Reshaping a nanobody against a phage head-tail connector protein

The surface this nanobody covers is mostly helical. One stretch mixes exposed hydrophobic side chains with acidic ones, and beside it another helix runs out into a short loop. It belongs to a phage head-tail connector protein from Eggerthellaceae, and the sequence used may be just one domain of that protein.

The target sequence: MELLDECRIAVRVASRSLDPELEMLIADAKRDMERVGVRPELLGDDAMDAMAKSAVVCFVKSHFGLDASPDERAFFEQSYRSHVAALLNSDANSASGGGAA

The starting nanobody: QVQLVETGGGLVQAGGSLRLSCAASGRTISGYNIAWFRQAPGTEREFVALISRFGSTLYADSVKGRFVISRDNDKNMAYLQMNSLKSEDTAIYYCGALPKIYGIIQGGDERVDYWGQGTQVTVSS

Here is the predicted structure of the unmutated complex.
Amino acid sequence: MELLDECRIAVRVASRSLDPELEMLIADAKRDMERVGVRPELLGDDAMDAMAKSAVVCFVKSHFGLDASPDERAFFEQSYRSHVAALLNSDANSASGGGAA
Amino acid sequence: QVQLVETGGGLVQAGGSLRLSCAASGRTISGYNIAWFRQAPGTEREFVALISRFGSTLYADSVKGRFVISRDNDKNMAYLQMNSLKSEDTAIYYCGALPKIYGIIQGGDERVDYWGQGTQVTVSS
């Protein structure tokens, strides 16, 4: 399932008319992850890391829609942060530049 | 408390170009998403373009390919380059600042925390 489709399902919209906003949020999530140290290779369309995908979905759920409660948004923001932290500590994030430890 | 002032509006012939500026003061815009809206007489204010605090852009279909939004956080400025202008683009253009993107297409201008006073753009044929 493509990431955009996953995000659309996650925020419970059927219409493609909101795809441009979802695509913008996906791009912003990737830029935020790169800023804190996630390798760009994990965020590419061709071979996106599964944990990175989950992080993007959490980011989108925390930032999208008029109907989400403050508690629901806070939960997904926390989940996003937790996914990014796990990703930063993962073997996948250290594979090419990683410590030859 | 962000104060926003639009400049660069005016009268232009169809097919021409204008560049609108949105000058911010009081606080840096680096933490804000910046959007342009427009309102023609007898219509609701409509979304034109947004640039996120991370640099991602979103355009209304009616302006896609003709308008380019940009920002310069060091100068506390945002810009809207308008090319290939049409009579349908005649409106008052407003810039707005939003701390987060909360379904701007769904909620329209209700998500904007701070508005400028607007600048008139008139496209003559």

Residues are numbered sequentially along each chain, not by an antibody scheme. The structures and every effect on binding described here come from computation, not experiment.

At the start, the nanobody's CDR2 lies against target P20, M24, D28, R31 and D32, while its CDR3 reaches target E21, M24, L25, H63 and L66. Each variant is built on the best design so far, the current lead, and compared with it.

The first variant, G107K in CDR3, leaves predicted affinity about the same. Neither the glycine nor the lysine makes a lasting contact with the target, so the added charge seems to have no partner. The starting design remains the lead.

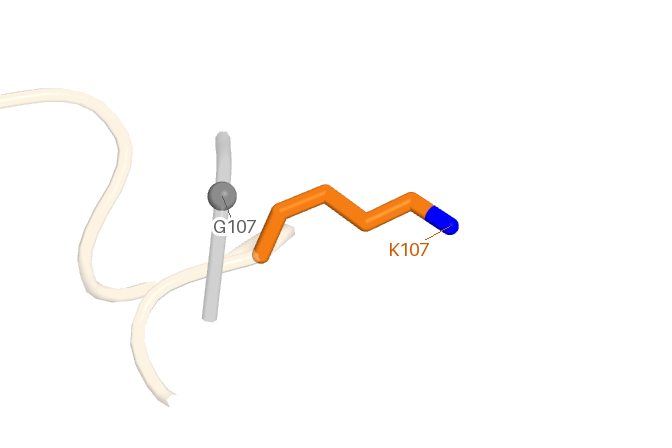
G107K, with the old binder laid onto the new pose and the old side chain gray, the new one orange and target residues blue, though none is close enough to draw here. Dashes in these pictures mark polar contacts in a single prediction; the description keeps to bonds found in a majority of the models.

S56K, in CDR2, is predicted to bind far worse. The serine rests against target M24 and hydrogen-bonds to target D28. A lysine might seem a natural partner for that aspartate, but the variant yields no reliable model of the complex, so its contacts cannot be read. Plausibly the site has room only for a short side chain. The serine stays.

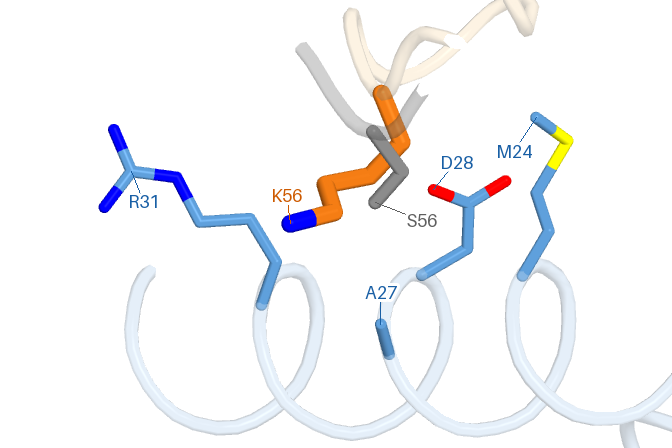
S56K, shown with target M24, A27, D28 and R31.

With P99E, in CDR3, predicted affinity increases greatly. The proline has no consistent target contact, and the glutamate only grazes target H63. The gains are elsewhere: binder S52 now meets target M24, and binder L58 and I105 settle against target E21. Removing proline's backbone constraint may let CDR3 sit better, though the contacts do not establish that. This variant becomes the current lead.

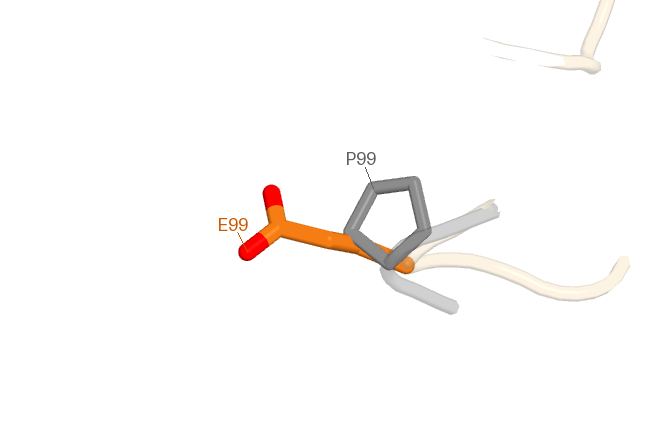
P99E, with the old binder laid onto the new pose and no target residue near enough to draw.

I105Y, further along CDR3, brings a large decrease in predicted affinity. The isoleucine lies against target P20 and E21, and its backbone hydrogen-bonds to E21. The tyrosine only brushes both and loses that bond. Binder S52, L58 and I101 also lose contact with target M24, E21 and L25, respectively. The ring probably cannot fit without lifting the loop, and it is not kept.

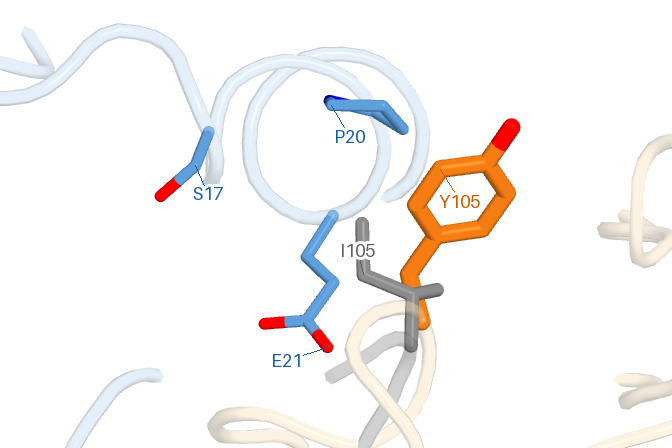
I105Y beside target S17, P20 and E21.

I101L, also in CDR3, is predicted to bind worse. The isoleucine touches target E21, M24 and L25 while forming backbone-to-backbone hydrogen bonds with target H63 and G65, tying together both parts of the site. Leucine keeps M24 and L25 but loses E21 and the backbone bonds. The two side chains are isomers, so shape is the likely issue: branching next to the backbone may help hold the loop in position. The lead is unchanged.

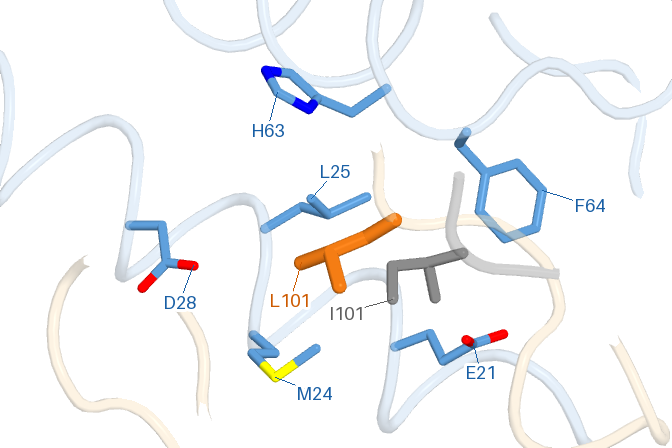
I101L among target E21, M24, L25, D28, H63 and F64.

Next door, Y102I lowers predicted affinity sharply. The tyrosine lies against target L18, F64, G65 and L66. Isoleucine keeps most of these and adds target E21, and binder Q106 gains a hydrogen bond to the backbone of target S17. But the G65 contact goes, along with binder I101's backbone bonds to the target. A broad ring appears to support this loop arrangement better than a compact side chain, and the tyrosine stays.

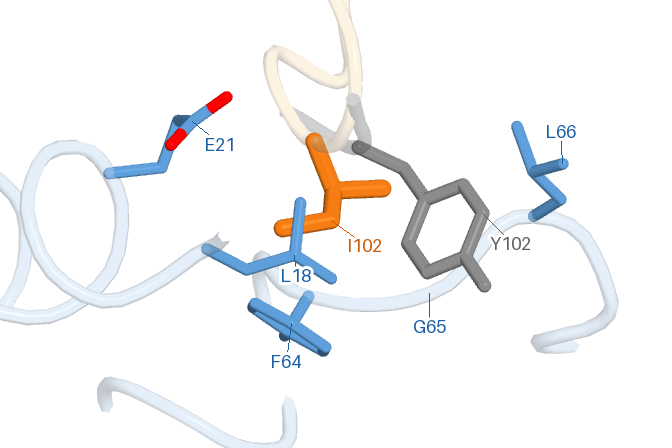
Y102I with target L18, E21, F64, G65 and L66.

R53P, in CDR2, is predicted to bind better. The arginine only skims target H63, and the proline has no stable contact of its own. Binder I101 loses target M24, but binder E99 gains a salt bridge to target R73, and binder K100 comes to rest against target S62 and H63. Removing a positive charge near R73 may help, as may stiffening CDR2; this substitution cannot separate the two. The current lead is now R53P/P99E.

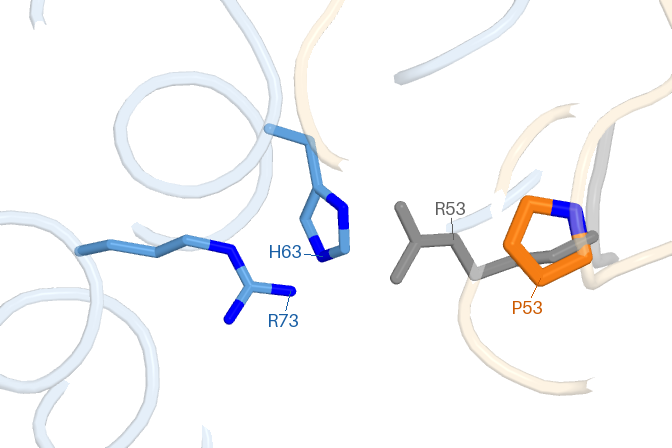
R53P near target H63 and R73.

For K100E, in CDR3, predicted affinity falls a long way. The lysine stretches along target S62, H63, F64, G65 and R73 and hydrogen-bonds to the backbone of target D67. Glutamate retains only R73. It forms a salt bridge there, but binder E99 loses its own, and binder I101 loses its backbone bonds. Lysine's reach and its ability to donate a hydrogen bond seem worth much more than a second acid beside R73. The lead keeps K100.

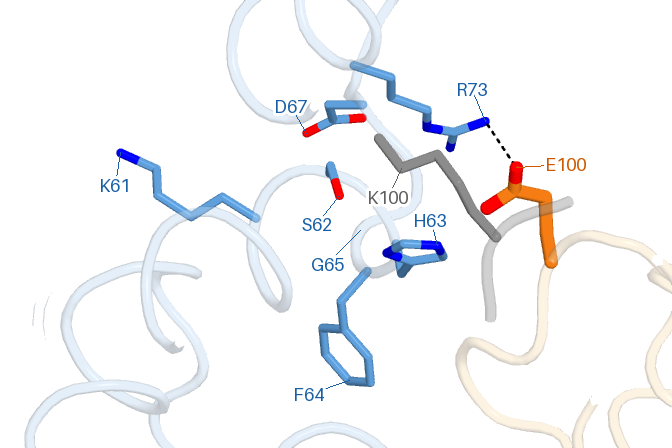
K100E with target K61, S62, H63, F64, G65, D67 and R73.

R111Y, late in CDR3, decreases predicted affinity. The arginine hydrogen-bonds to the backbone of target G65 and lies against G65, L66 and A68, whereas the tyrosine touches only L66. Binder K100 also loses target S62 and sits close to the like charge of target R73. A long, flexible hydrogen-bond donor appears to suit this exposed backbone better than a ring, and the arginine is retained.

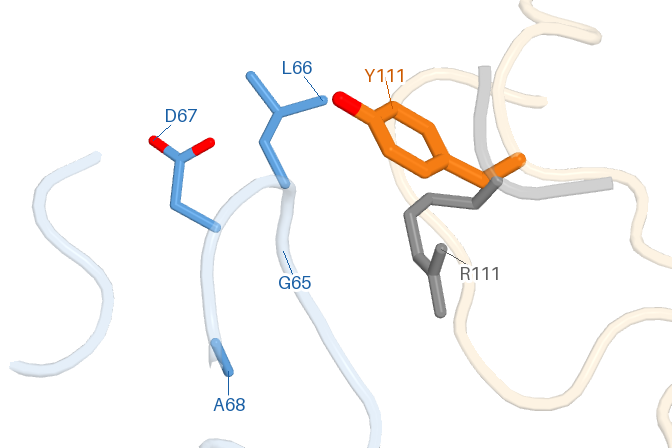
R111Y beside target G65, L66, D67 and A68.

Y102I, this time on the R53P/P99E background, is predicted to bind much worse. Of the tyrosine's partners, isoleucine holds target L18 and F64 but gives up G65 and L66. Binder I101 regains target M24, while binder K100 comes away from target S62, H63 and F64. In both backgrounds, losing the ring disturbs a neighbor, which suggests that Y102 helps position this whole part of CDR3. The lead stands.

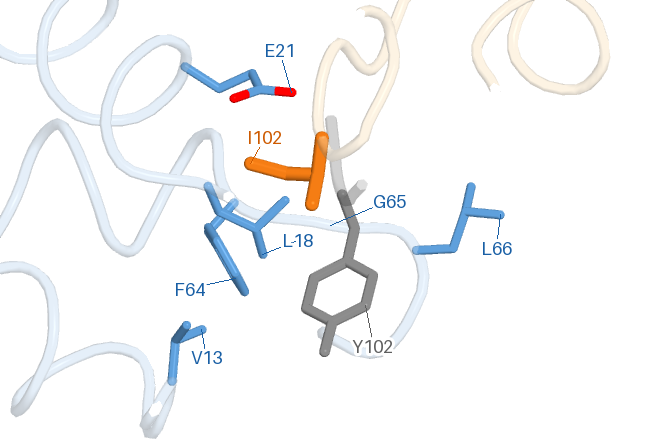
Y102I with target V13, L18, E21, F64, G65 and L66.

Predicted affinity decreases with E99D. The glutamate lies against target R73 and forms a salt bridge with it. Aspartate has the same charge but makes no persistent target contact, and binder K100 loses target G65. Being one methylene shorter, it probably cannot reach, so the glutamate stays.

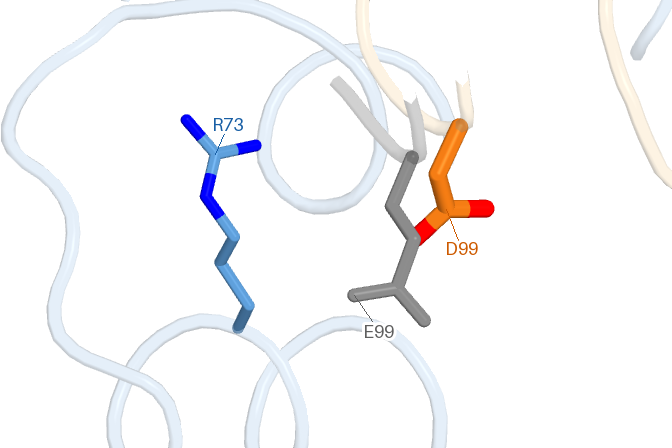
E99D and target R73.

L50Y, in CDR2, is predicted to bind far worse. Leucine and tyrosine both contact target M24, so the losses lie elsewhere. Binder S52 leaves M24, and binder K100 loses target S62 and its hydrogen bond to the backbone of target D67. The larger ring may shift how the whole nanobody sits. It is not carried forward.

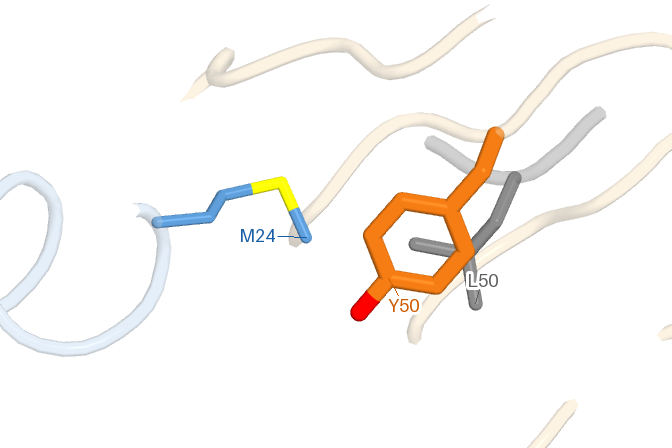
L50Y against target M24.

F54Y, also in CDR2, makes no appreciable difference to predicted affinity. Either ring lies against target D28, D32 and F59, with a backbone hydrogen bond to target R31. The added hydroxyl seems to be accommodated without finding a useful partner, and the lead keeps phenylalanine.

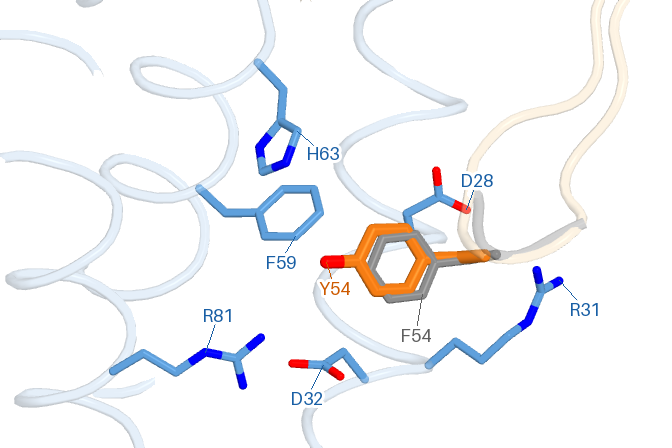
F54Y among target D28, R31, D32, F59, H63 and R81.

L50W produces a large drop in predicted affinity. Tryptophan, like leucine, touches target M24, but binder E99 loses its salt bridge to target R73, and binder K100 loses target S62 and F64. Both aromatics tried here disturb CDR3's contacts, which points to limited space at this position. Leucine remains.

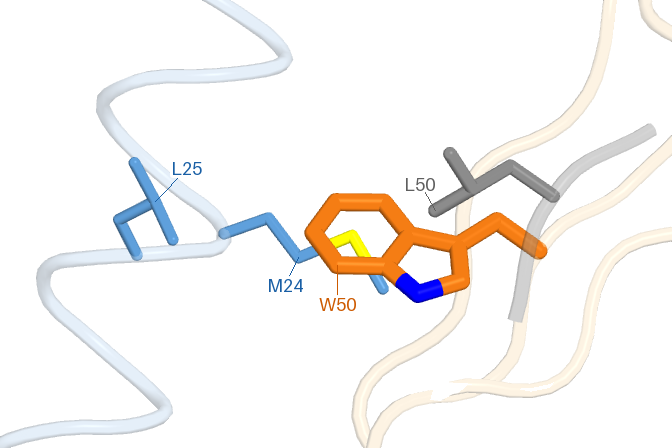
L50W beside target M24 and L25.

With I105V, predicted affinity is essentially unchanged. Valine preserves both the side-chain contact and the backbone hydrogen bond with target E21. Set beside the tyrosine result, this suggests that a compact, branched residue is enough to keep the backbone in place. The lead keeps isoleucine.

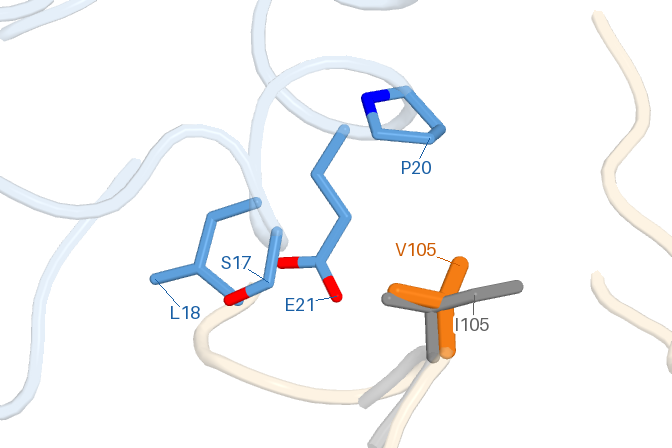
I105V with target S17, L18, P20 and E21.

S52G, in CDR2, increases predicted affinity. The serine touches target M24 and hydrogen-bonds to target D28, while glycine scarcely reaches either. Its neighbors take over: the backbones of binder F54 and G55 now hydrogen-bond to D28, and binder P53 meets target H63. Binder S56 loses a hydrogen bond to target R31, and binder K100 loses target G65. Removing the side chain probably lets the turn close around the aspartate. This variant becomes the current lead.

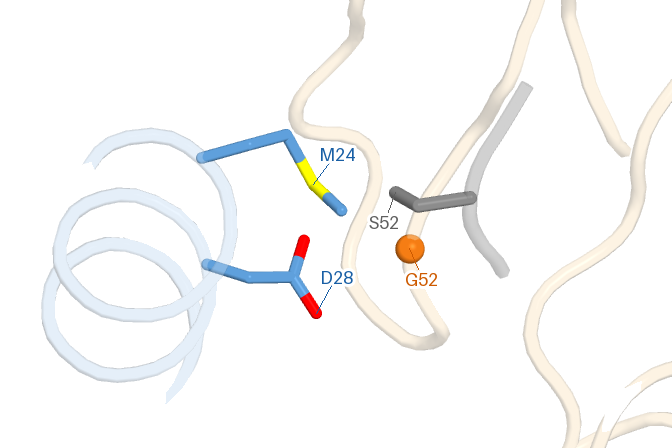
S52G with target M24 and D28.

The best design overall is S52G/R53P/P99E, which is predicted to bind far better than the starting nanobody and has a confidently modelled interface.

Its sequence: QVQLVETGGGLVQAGGSLRLSCAASGRTISGYNIAWFRQAPGTEREFVALIGPFGSTLYADSVKGRFVISRDNDKNMAYLQMNSLKSEDTAIYYCGALEKIYGIIQGGDERVDYWGQGTQVTVSS

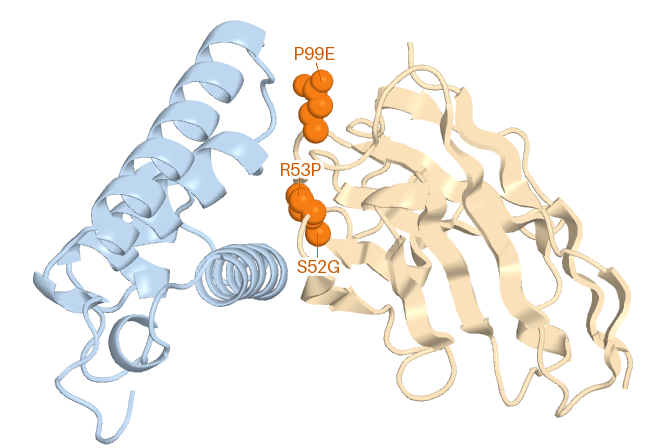
The whole final complex, with the target pale blue, the binder pale orange and the side chains that differ from the start as orange spheres.

For this target, the predictions favor a binder that offers backbone hydrogen bonds to its exposed acids. Target D28 is held by a CDR2 turn with glycine at 52, proline at 53, phenylalanine or tyrosine at 54 and a small serine at 56. Target E21 is held by the backbone of binder residues 103 to 105, with isoleucine or valine at 105. Between them, target M24 suits the moderate bulk of binder L50.

Around the target loop, the predictions favor isoleucine at binder position 101 for backbone pairing with target H63 and G65, and a tyrosine ring at 102 against target L18, F64 and L66. They also favor long hydrogen-bond donors, binder K100 and R111, for the loop's backbone, and glutamate at 99, long enough to reach target R73.

The substitutions to avoid, by these predictions, are aromatics at binder position 50, tyrosine at 105 or 111, lysine at 56, aspartate at 99, glutamate at 100, leucine at 101 and isoleucine at 102. Each substitution that raises predicted affinity makes little direct contact when introduced, so an edit here is best judged by what it lets its neighbors do.